# A helical minibinder against an SRPBCC family protein

A loop glycine sits at the centre of this site, and with no side chain in the way, a binder can lie directly against its backbone. The target is an SRPBCC family protein from a Gammaproteobacteria bacterium. All structures and binding effects described here are predicted by computation, not measured at the bench.

Target sequence: MQSIRLEQELACPASAVWEIVSDVCRSDWVPMVDAIALDGDVRSFEMAGVGSIQERILEVDHDALRLRYSAISTPANIEHHLATICIVPDGDSCVLQWTTEIAPDQYADTVRGGMQLSIAELRKVLEP

Starting binder: SVAEALRRLRPLFDPEDMFYVLQPFFQGDEEALEAIEESLTDEDAAEAREIIRRYREQLRAARQ

The two are predicted to dock like this:
Amino acid sequence: MQSIRLEQELACPASAVWEIVSDVCRSDWVPMVDAIALDGDVRSFEMAGVGSIQERILEVDHDALRLRYSAISTPANIEHHLATICIVPDGDSCVLQWTTEIAPDQYADTVRGGMQLSIAELRKVLEP
Amino acid sequence: SVAEALRRLRPLFDPEDMFYVLQPFFQGDEEALEAIEESLTDEDAAEAREIIRRYREQLRAARQ
Repeated sequence: MQSIRLEQELACPASAVWEIVSDVCRSDWVPMVDAIALDGDVRSFEMAGVGSIQERILEVDHDALRLRYSAISTPANIEHHLATICIVPDGDSCVLQWTTEIAPDQYADTVRGGMQLSIAELRKVLEP
Repeated sequence: SVAEALRRLRPLFDPEDMFYVLQPFFQGDEEALEAIEESLTDEDAAEAREIIRRYREQLRAARQ
């Protein structure tokens, strides 16, 4: 198991970023995904190159600005997946912190790449 | 588009192997894509080679 941690400073208020992140069906910043469907606490989507994915939303904490979720159905045999996104306010800006625990270890580099691409797409969405 | 390329590639690989193919697409890594393309030497890998080659050409064009 590996733990991946990314941090990204964003030149916008934490509330603007949290509005996007907490909308768990919003796909315009999720790479290779056109639409996300939610049924209860499970979101489902097709990701190009991967296939059908289901993730359980474990926590949406609007006070701590923290989202936690885990993949529960994937085409590949993923042994463990737990992701946490926190938005930390810093005056008129903020820091996005994204941690993903992944097993087996061989998937870590690809998961990190997907997270980096997602951050890049998020920055585009935040820019008018 | 990258999504179209990946949708066509996905059924050509076992899910585990596809994770290694995904990485250079996510990163836009032309050198890594070329290396994967060159490693696909079997005749029955021709479709995968062509998909990767076309995407690499699209990526290069977009960066000019």

That glycine is Gly49. From the binder's first helix, Val2, Leu6 and Arg10 cover target Met32 and the Ala48–Val50 stretch, while Arg7 forms a salt bridge with target Asp34. The second helix runs from target Pro75 and Ala76, past Gly49, and along the target helix spanning Gln106 to Leu117.

## The glycine loop and the neighbouring helix

Step 1 makes F19Y/Q23L, and computed binding goes down sharply. Binder Phe19 lies against target Ala76, Tyr107 and Thr110, and Gln23 against Asp109 and Thr110. The variant has no reliable placement on the target. A hydroxyl added to a packed ring could be responsible, as could a leucine beside an acid.

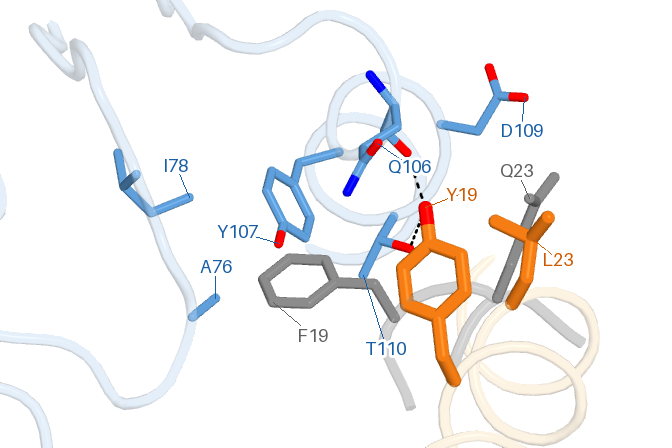
F19Y/Q23L near target Ala76, Tyr107, Asp109 and Thr110, with old side chains gray, new ones orange and target residues blue. The close-ups each come from a single predicted structure, whose polar contacts are dashed; only those that persist from model to model count as bonds in the text.

Step 2, A3I/F19Y, is predicted to be severely damaging. Binder Ala3 only grazes target Met32 and Ala48, and no dependable model shows where isoleucine would go. Tyr19 is common to both steps so far, which casts suspicion on it without isolating it.

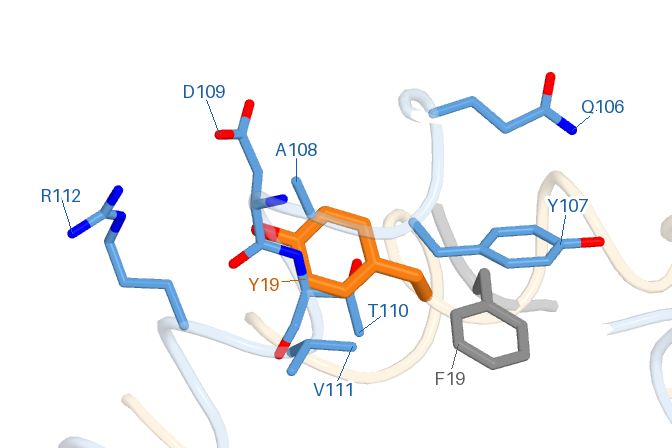
F19Y, laid onto the earlier pose, beside target Gln106 to Arg112.

With L6R/F19N in step 3, computed binding falls steeply. Binder Leu6 normally rests on target Met32, Ala48 and Gly49, a patch offering arginine no countercharge, while asparagine gives up the Phe19 ring. Making both hydrophobic contacts polar may be why no clear complex emerges.

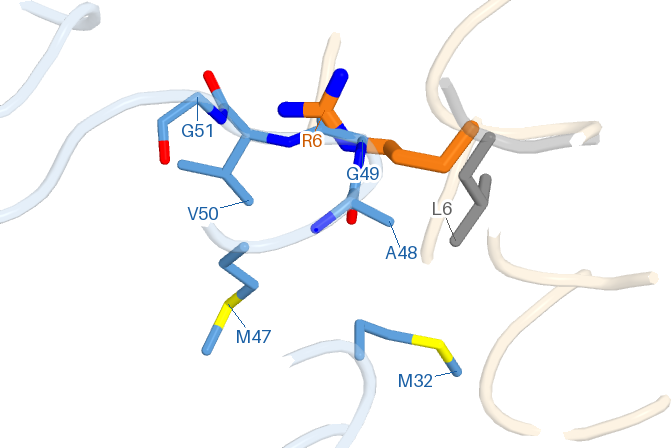
L6R, superimposed on the earlier pose, with target Met32 and Met47 to Gly51.

Step 4 introduces E16M/M18Y, predicted to be highly damaging. Binder Glu16 just brushes target Tyr107, whereas Met18 lies on Gly49. The new arrangement is uncertain, but a rigid ring may fit that backbone less easily than flexible methionine.

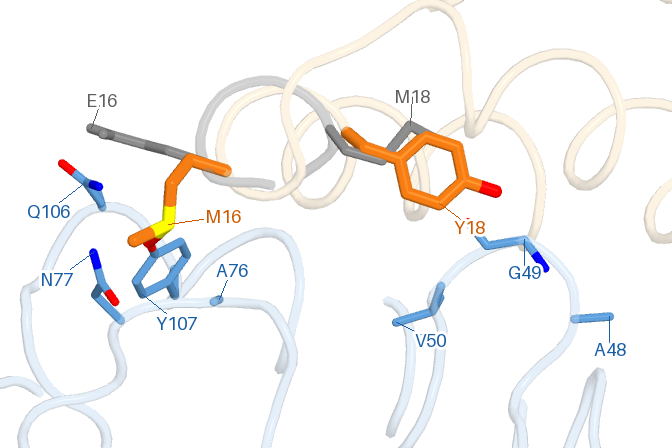
E16M/M18Y with target Gly49, Val50, Ala76 and Tyr107.

L6Y/R10T, in step 5, sends computed binding far down. Binder Arg10 reaches along target Gly49 and Val50 and hydrogen bonds to the Val50 backbone. Threonine is probably too short for that, and Tyr6 may crowd the loop, though the variant cannot be placed reliably.

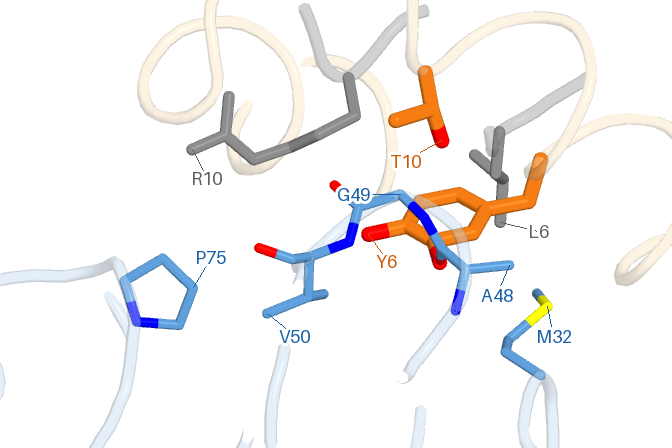
L6Y/R10T against target Met32, Ala48, Gly49 and Val50.

Step 6 makes R10Q/F19L, and computed binding goes up. Where binder Arg10 bonded to the backbone of target Val50, Gln10 bonds to that of Gly49, Val50 and Gly51, with the same packing partners. An amide both donates and accepts hydrogen bonds, which suits exposed backbone. Binder Leu19 stops packing against target Thr110 but keeps its own backbone hydrogen bond to it, along with the Ala76 and Tyr107 contacts. Either substitution could supply the gain, and both carry forward in the best design so far.

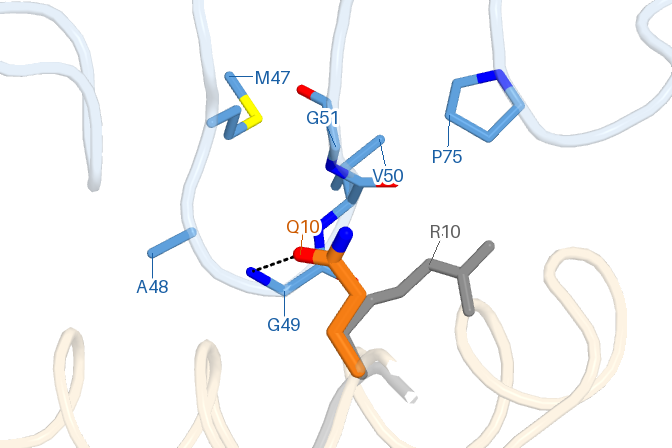
R10Q alongside target Met47 to Gly51 and Pro75.

## Around target Met32, Val50 and Tyr107

Step 7, L6I/Q27T, lowers computed binding greatly. Binder Leu6 now touches target Met32 and Ala48, and Gln27 scarcely reaches Asp109. Both replacements branch next to the backbone, which helices tend to dislike, but the contacts do not explain why such modest changes leave no convincing complex.

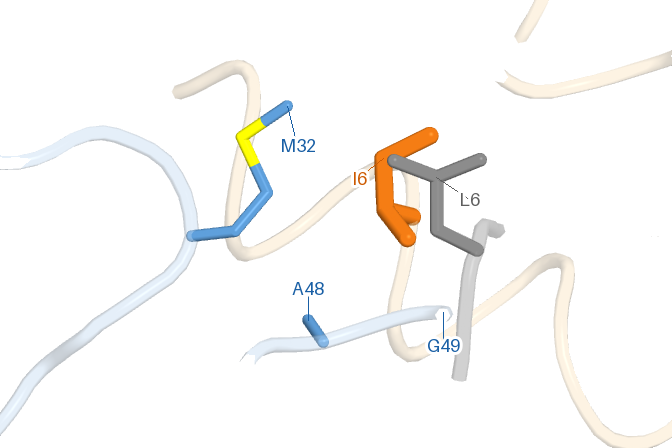
L6I beside target Met32, Ala48 and Gly49.

In step 8, E16Q/M18Y is predicted to be very damaging. In the best design so far, Glu16 lies against target Ala76 and Tyr107 and hydrogen bonds to the Asn77 backbone. Glutamine keeps its shape but removes its charge. That may matter, or Tyr18 may be at fault, since both variants carrying it lack a settled position.

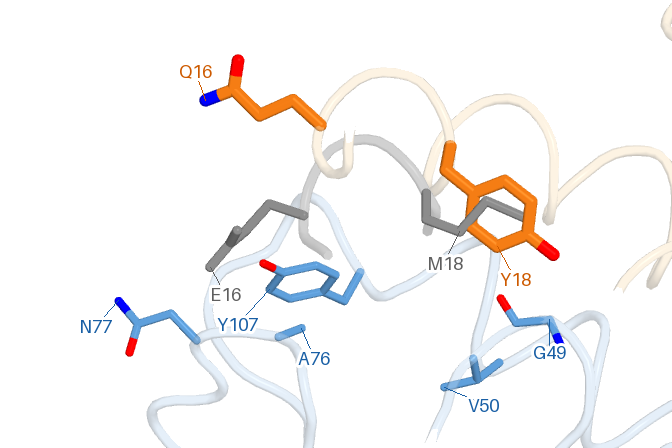
E16Q/M18Y with target Gly49, Ala76, Asn77 and Tyr107.

Step 9 brings L6M/E16Y, and computed binding drops a long way, leaving the new contacts undefined. Methionine preserves the hydrophobic character of binder Leu6 but changes its shape, and tyrosine may be too bulky between target Ala76 and Tyr107.

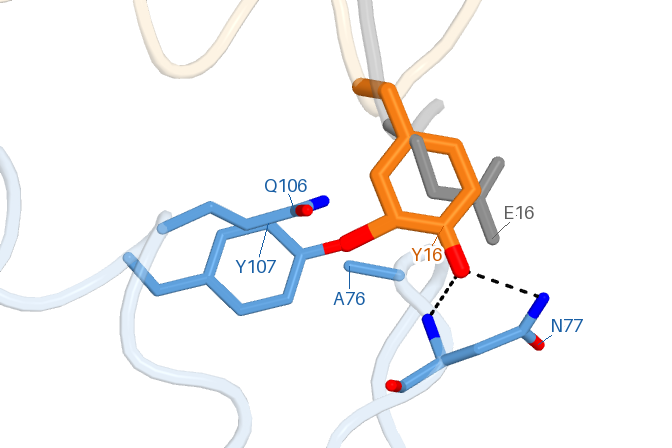
E16Y among target Ala76, Asn77, Gln106 and Tyr107.

For Q10V/Q23Y, step 10, the prediction is severe damage. Valine's side chain cannot reproduce the hydrogen bonds from binder Gln10 to the glycine loop, and Tyr23 brings a large ring toward target Asp109 and Thr110. Either might account for the absence of a credible fit.

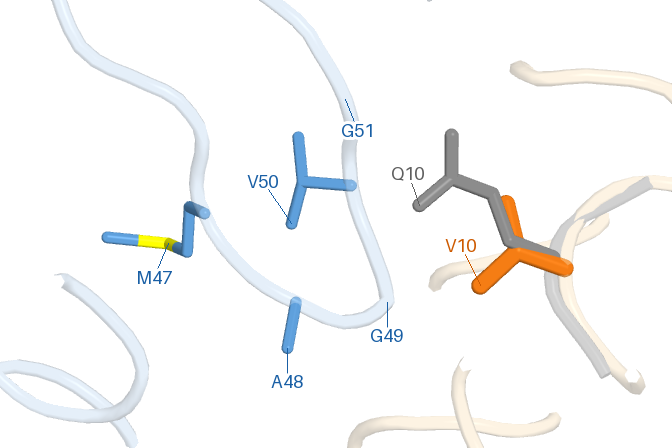
Q10V, overlaid on the earlier pose, with target Met47 to Gly51.

Step 11 combines E16I/L19V, and computed binding goes down heavily. Isoleucine cannot make the bond from binder Glu16 to target Asn77, and valine has less reach than Leu19 toward Ala76 and Tyr107. With no trustworthy structure, a loosened second helix is only an inference.

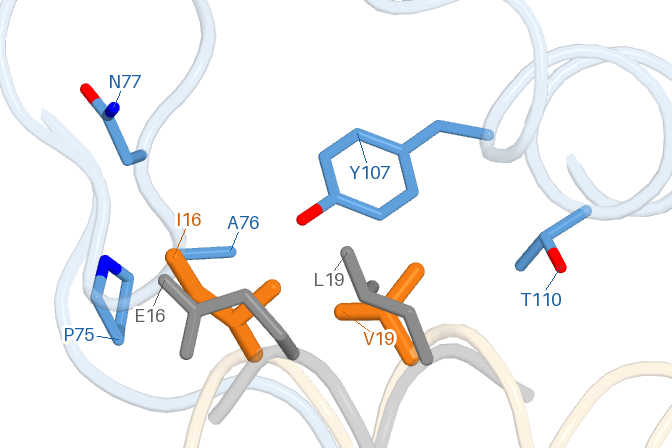
E16I/L19V, laid onto the earlier pose, near target Ala76, Asn77, Tyr107 and Thr110.

Q10F/L19S, at step 12, is predicted to be strongly damaging. The binder loses both the amide facing the glycine loop and the hydrophobic side chain on target Tyr107, which plausibly explains why it finds no definite seat.

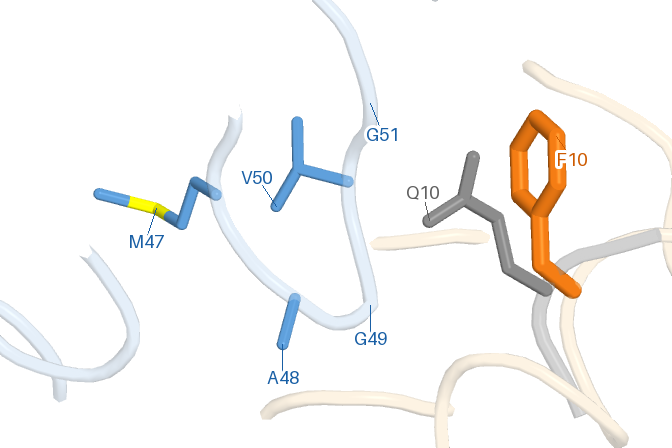
Q10F, superimposed on the earlier pose, beside target Met47 to Gly51.

P15I/E16D, at step 13, is predicted to be advantageous. Binder Ile15 keeps proline's contacts with target Pro75 and Ala76. Asp16 leaves Ala76 and Asn77 and hydrogen bonds to target Gln106 and Tyr107, so the shorter acid seems well matched to that helix. Further along, binder Leu19 now packs against target Thr110 and Gln23 hydrogen bonds to it, suggesting a closer fit between the helices. The pair shares the credit and joins the best design so far.

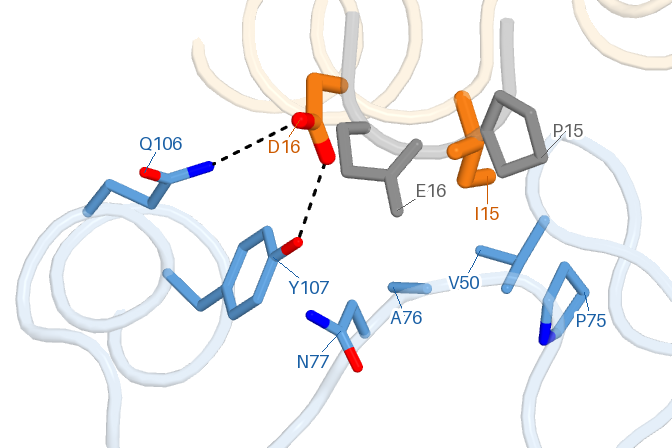
P15I/E16D with target Pro75, Ala76, Gln106 and Tyr107.

## From target Thr110 to Leu117

Step 14 makes L6T/Q23H, and computed binding plunges. Threonine offers target Met32 and Ala48 less hydrophobic surface than binder Leu6, and histidine may miss the bond Gln23 makes to Thr110. The modelled complex is too uncertain to check either idea.

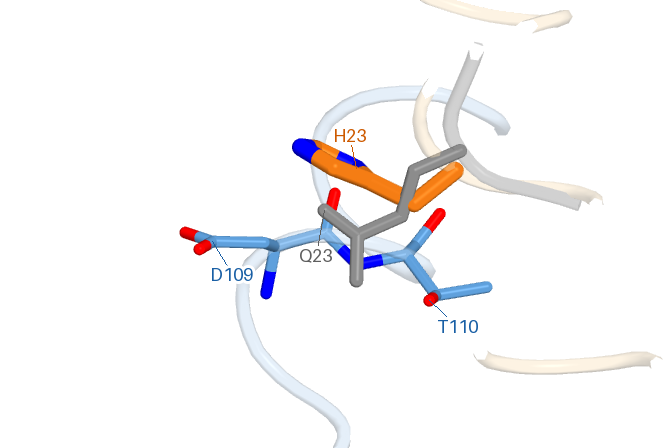
Q23H beside target Asp109 and Thr110.

With L19I/L22V in step 15, computed binding goes down. Binder Leu22 spans target Gly49 and Thr110, whereas Val22 reaches only Gly49. Ile19 keeps Tyr107 and the backbone bond to Thr110 but no longer packs against the threonine, and Gln23 loses its hydrogen bond there. Binder Leu6 picks up Gly49, apparently too little to offset the looser hold on Thr110.

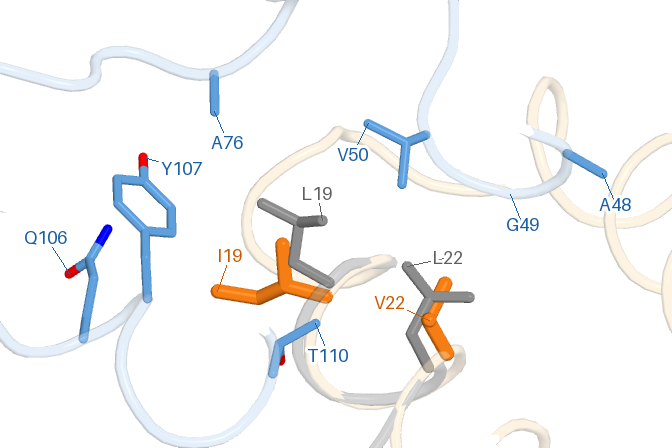
L19I/L22V among target Gly49, Ala76, Tyr107 and Thr110.

Step 16, Q10S/L22M, is predicted to be damaging. Binder Ser10 still touches target Gly49 but loses Val50 and the backbone hydrogen bonds, presumably for lack of reach. Met22 trades target Thr110 for Val50, which Ile15 also gains. Elsewhere, binder Leu6 leaves Ala48, Asp16 loses its bond to Gln106, and Leu19 stops packing against Thr110.

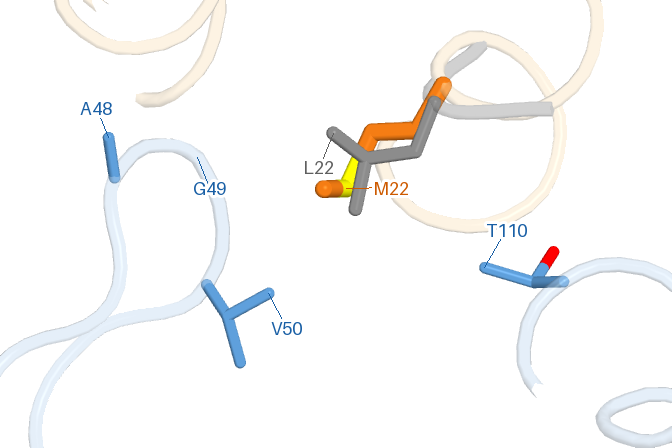
L22M with target Ala48, Gly49, Val50 and Thr110.

A3T/F26Y reduces computed binding in step 17. Binder Thr3 gains a hold on target Ala48 and Ile15 on Val50, while Tyr26 keeps phenylalanine's contacts with Met32, Gly113, Gly114 and Leu117. However, binder Leu22 and Gln23 both let go of Thr110, with Gln23 bonding to the Asp109 backbone instead. Either substitution may be nudging the second helix away from the threonine.

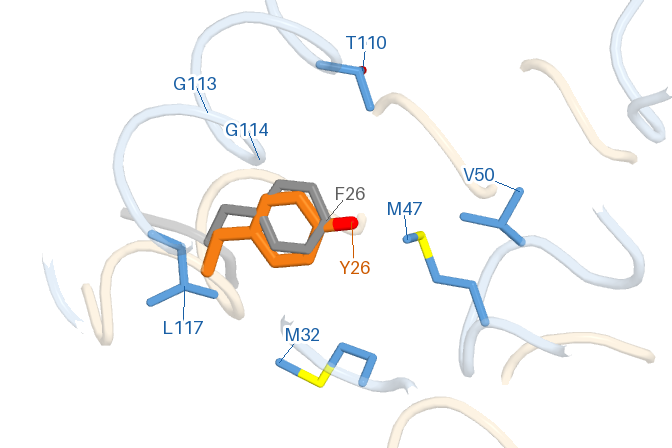
F26Y against target Met32, Thr110, Gly113, Gly114 and Leu117.

Step 18 makes L22A/Q23G, and computed binding declines. Binder Ala22 has no lasting contact with the target, and Gly23 only skims Thr110. Leu19 shifts its packing from Thr110 to Val50, and Gln27 reaches target Gly113. These additions seem not to replace the missing side chains, and glycine may also weaken the helix.

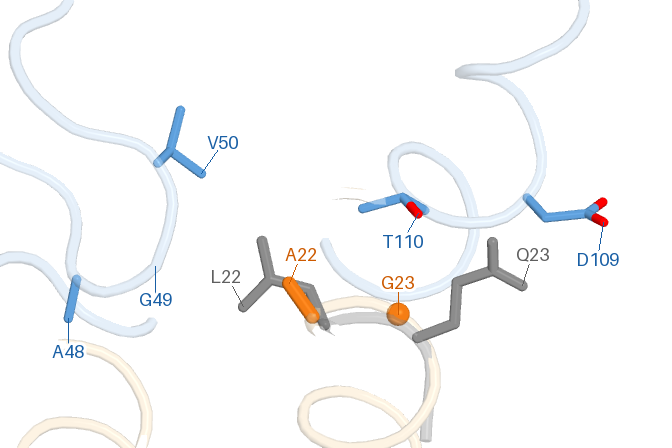
L22A/Q23G near target Gly49, Val50, Asp109 and Thr110.

Step 19 makes V2M/L22M, and computed binding rises. Binder Met2 keeps target Met32 and extends to Leu117, which Phe26 relinquishes. Met22 again holds Gly49 and exchanges Thr110 for Val50, joined there by Ile15. Since L22M also appears in step 16, the opposite outcomes suggest that Ser10 is costly, Met2 is helpful, or both. The effect of Met22 alone remains unknown. Both substitutions are kept.

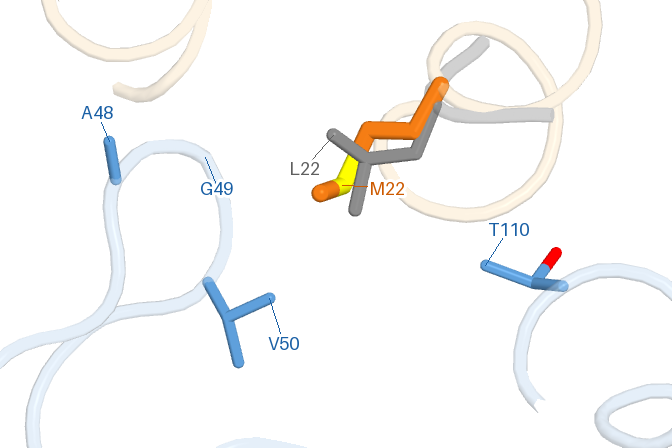
L22M beside target Ala48, Gly49, Val50 and Thr110.

## The whole interface

The best design overall carries V2M/R10Q/P15I/E16D/F19L/L22M. Its interface is modelled with confidence, and its computed binding is far above that of the start.

Final binder: SMAEALRRLQPLFDIDDMLYVMQPFFQGDEEALEAIEESLTDEDAAEAREIIRRYREQLRAARQ

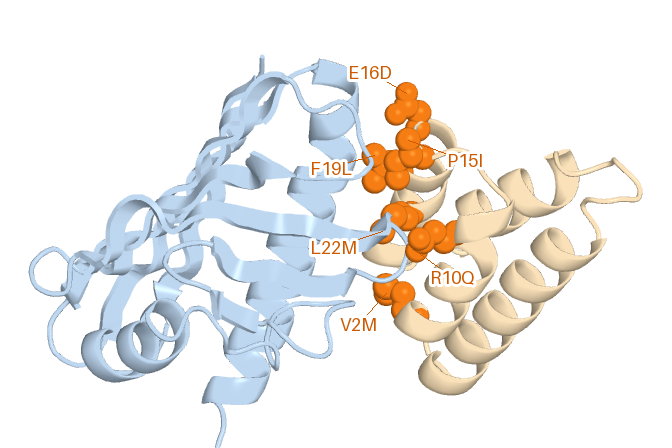
The final complex, with the target pale blue, the binder pale orange and side chains that differ from the start as orange spheres.

On the binder's first helix, the predictions favor a long hydrophobic residue at position 2 for target Met32 and Leu117, leucine at 6 against Met32, and glutamine at 10 to hydrogen bond with the glycine loop. Arg7 retains its salt bridge to target Asp34, though it is never varied.

On the second helix, they favor isoleucine at 15 over target Val50, Pro75 and Ala76, a short acid at 16 for Gln106 and Tyr107, and flexible hydrophobic chains at 18 and 22 on Gly49. Binder Leu19 and Gln23 hold target Thr110, and Phe26 covers Gly113 and Gly114.

Because the substitutions come in pairs, each preference is an inference. With that caution, the predictions argue against replacing Leu6, putting short or nonpolar residues at 10, removing the charge at 16, shrinking 22, exchanging Gln23, or placing tyrosine at 18, 19 or 26. At 19 they also disfavor small polar side chains and those that branch next to the backbone.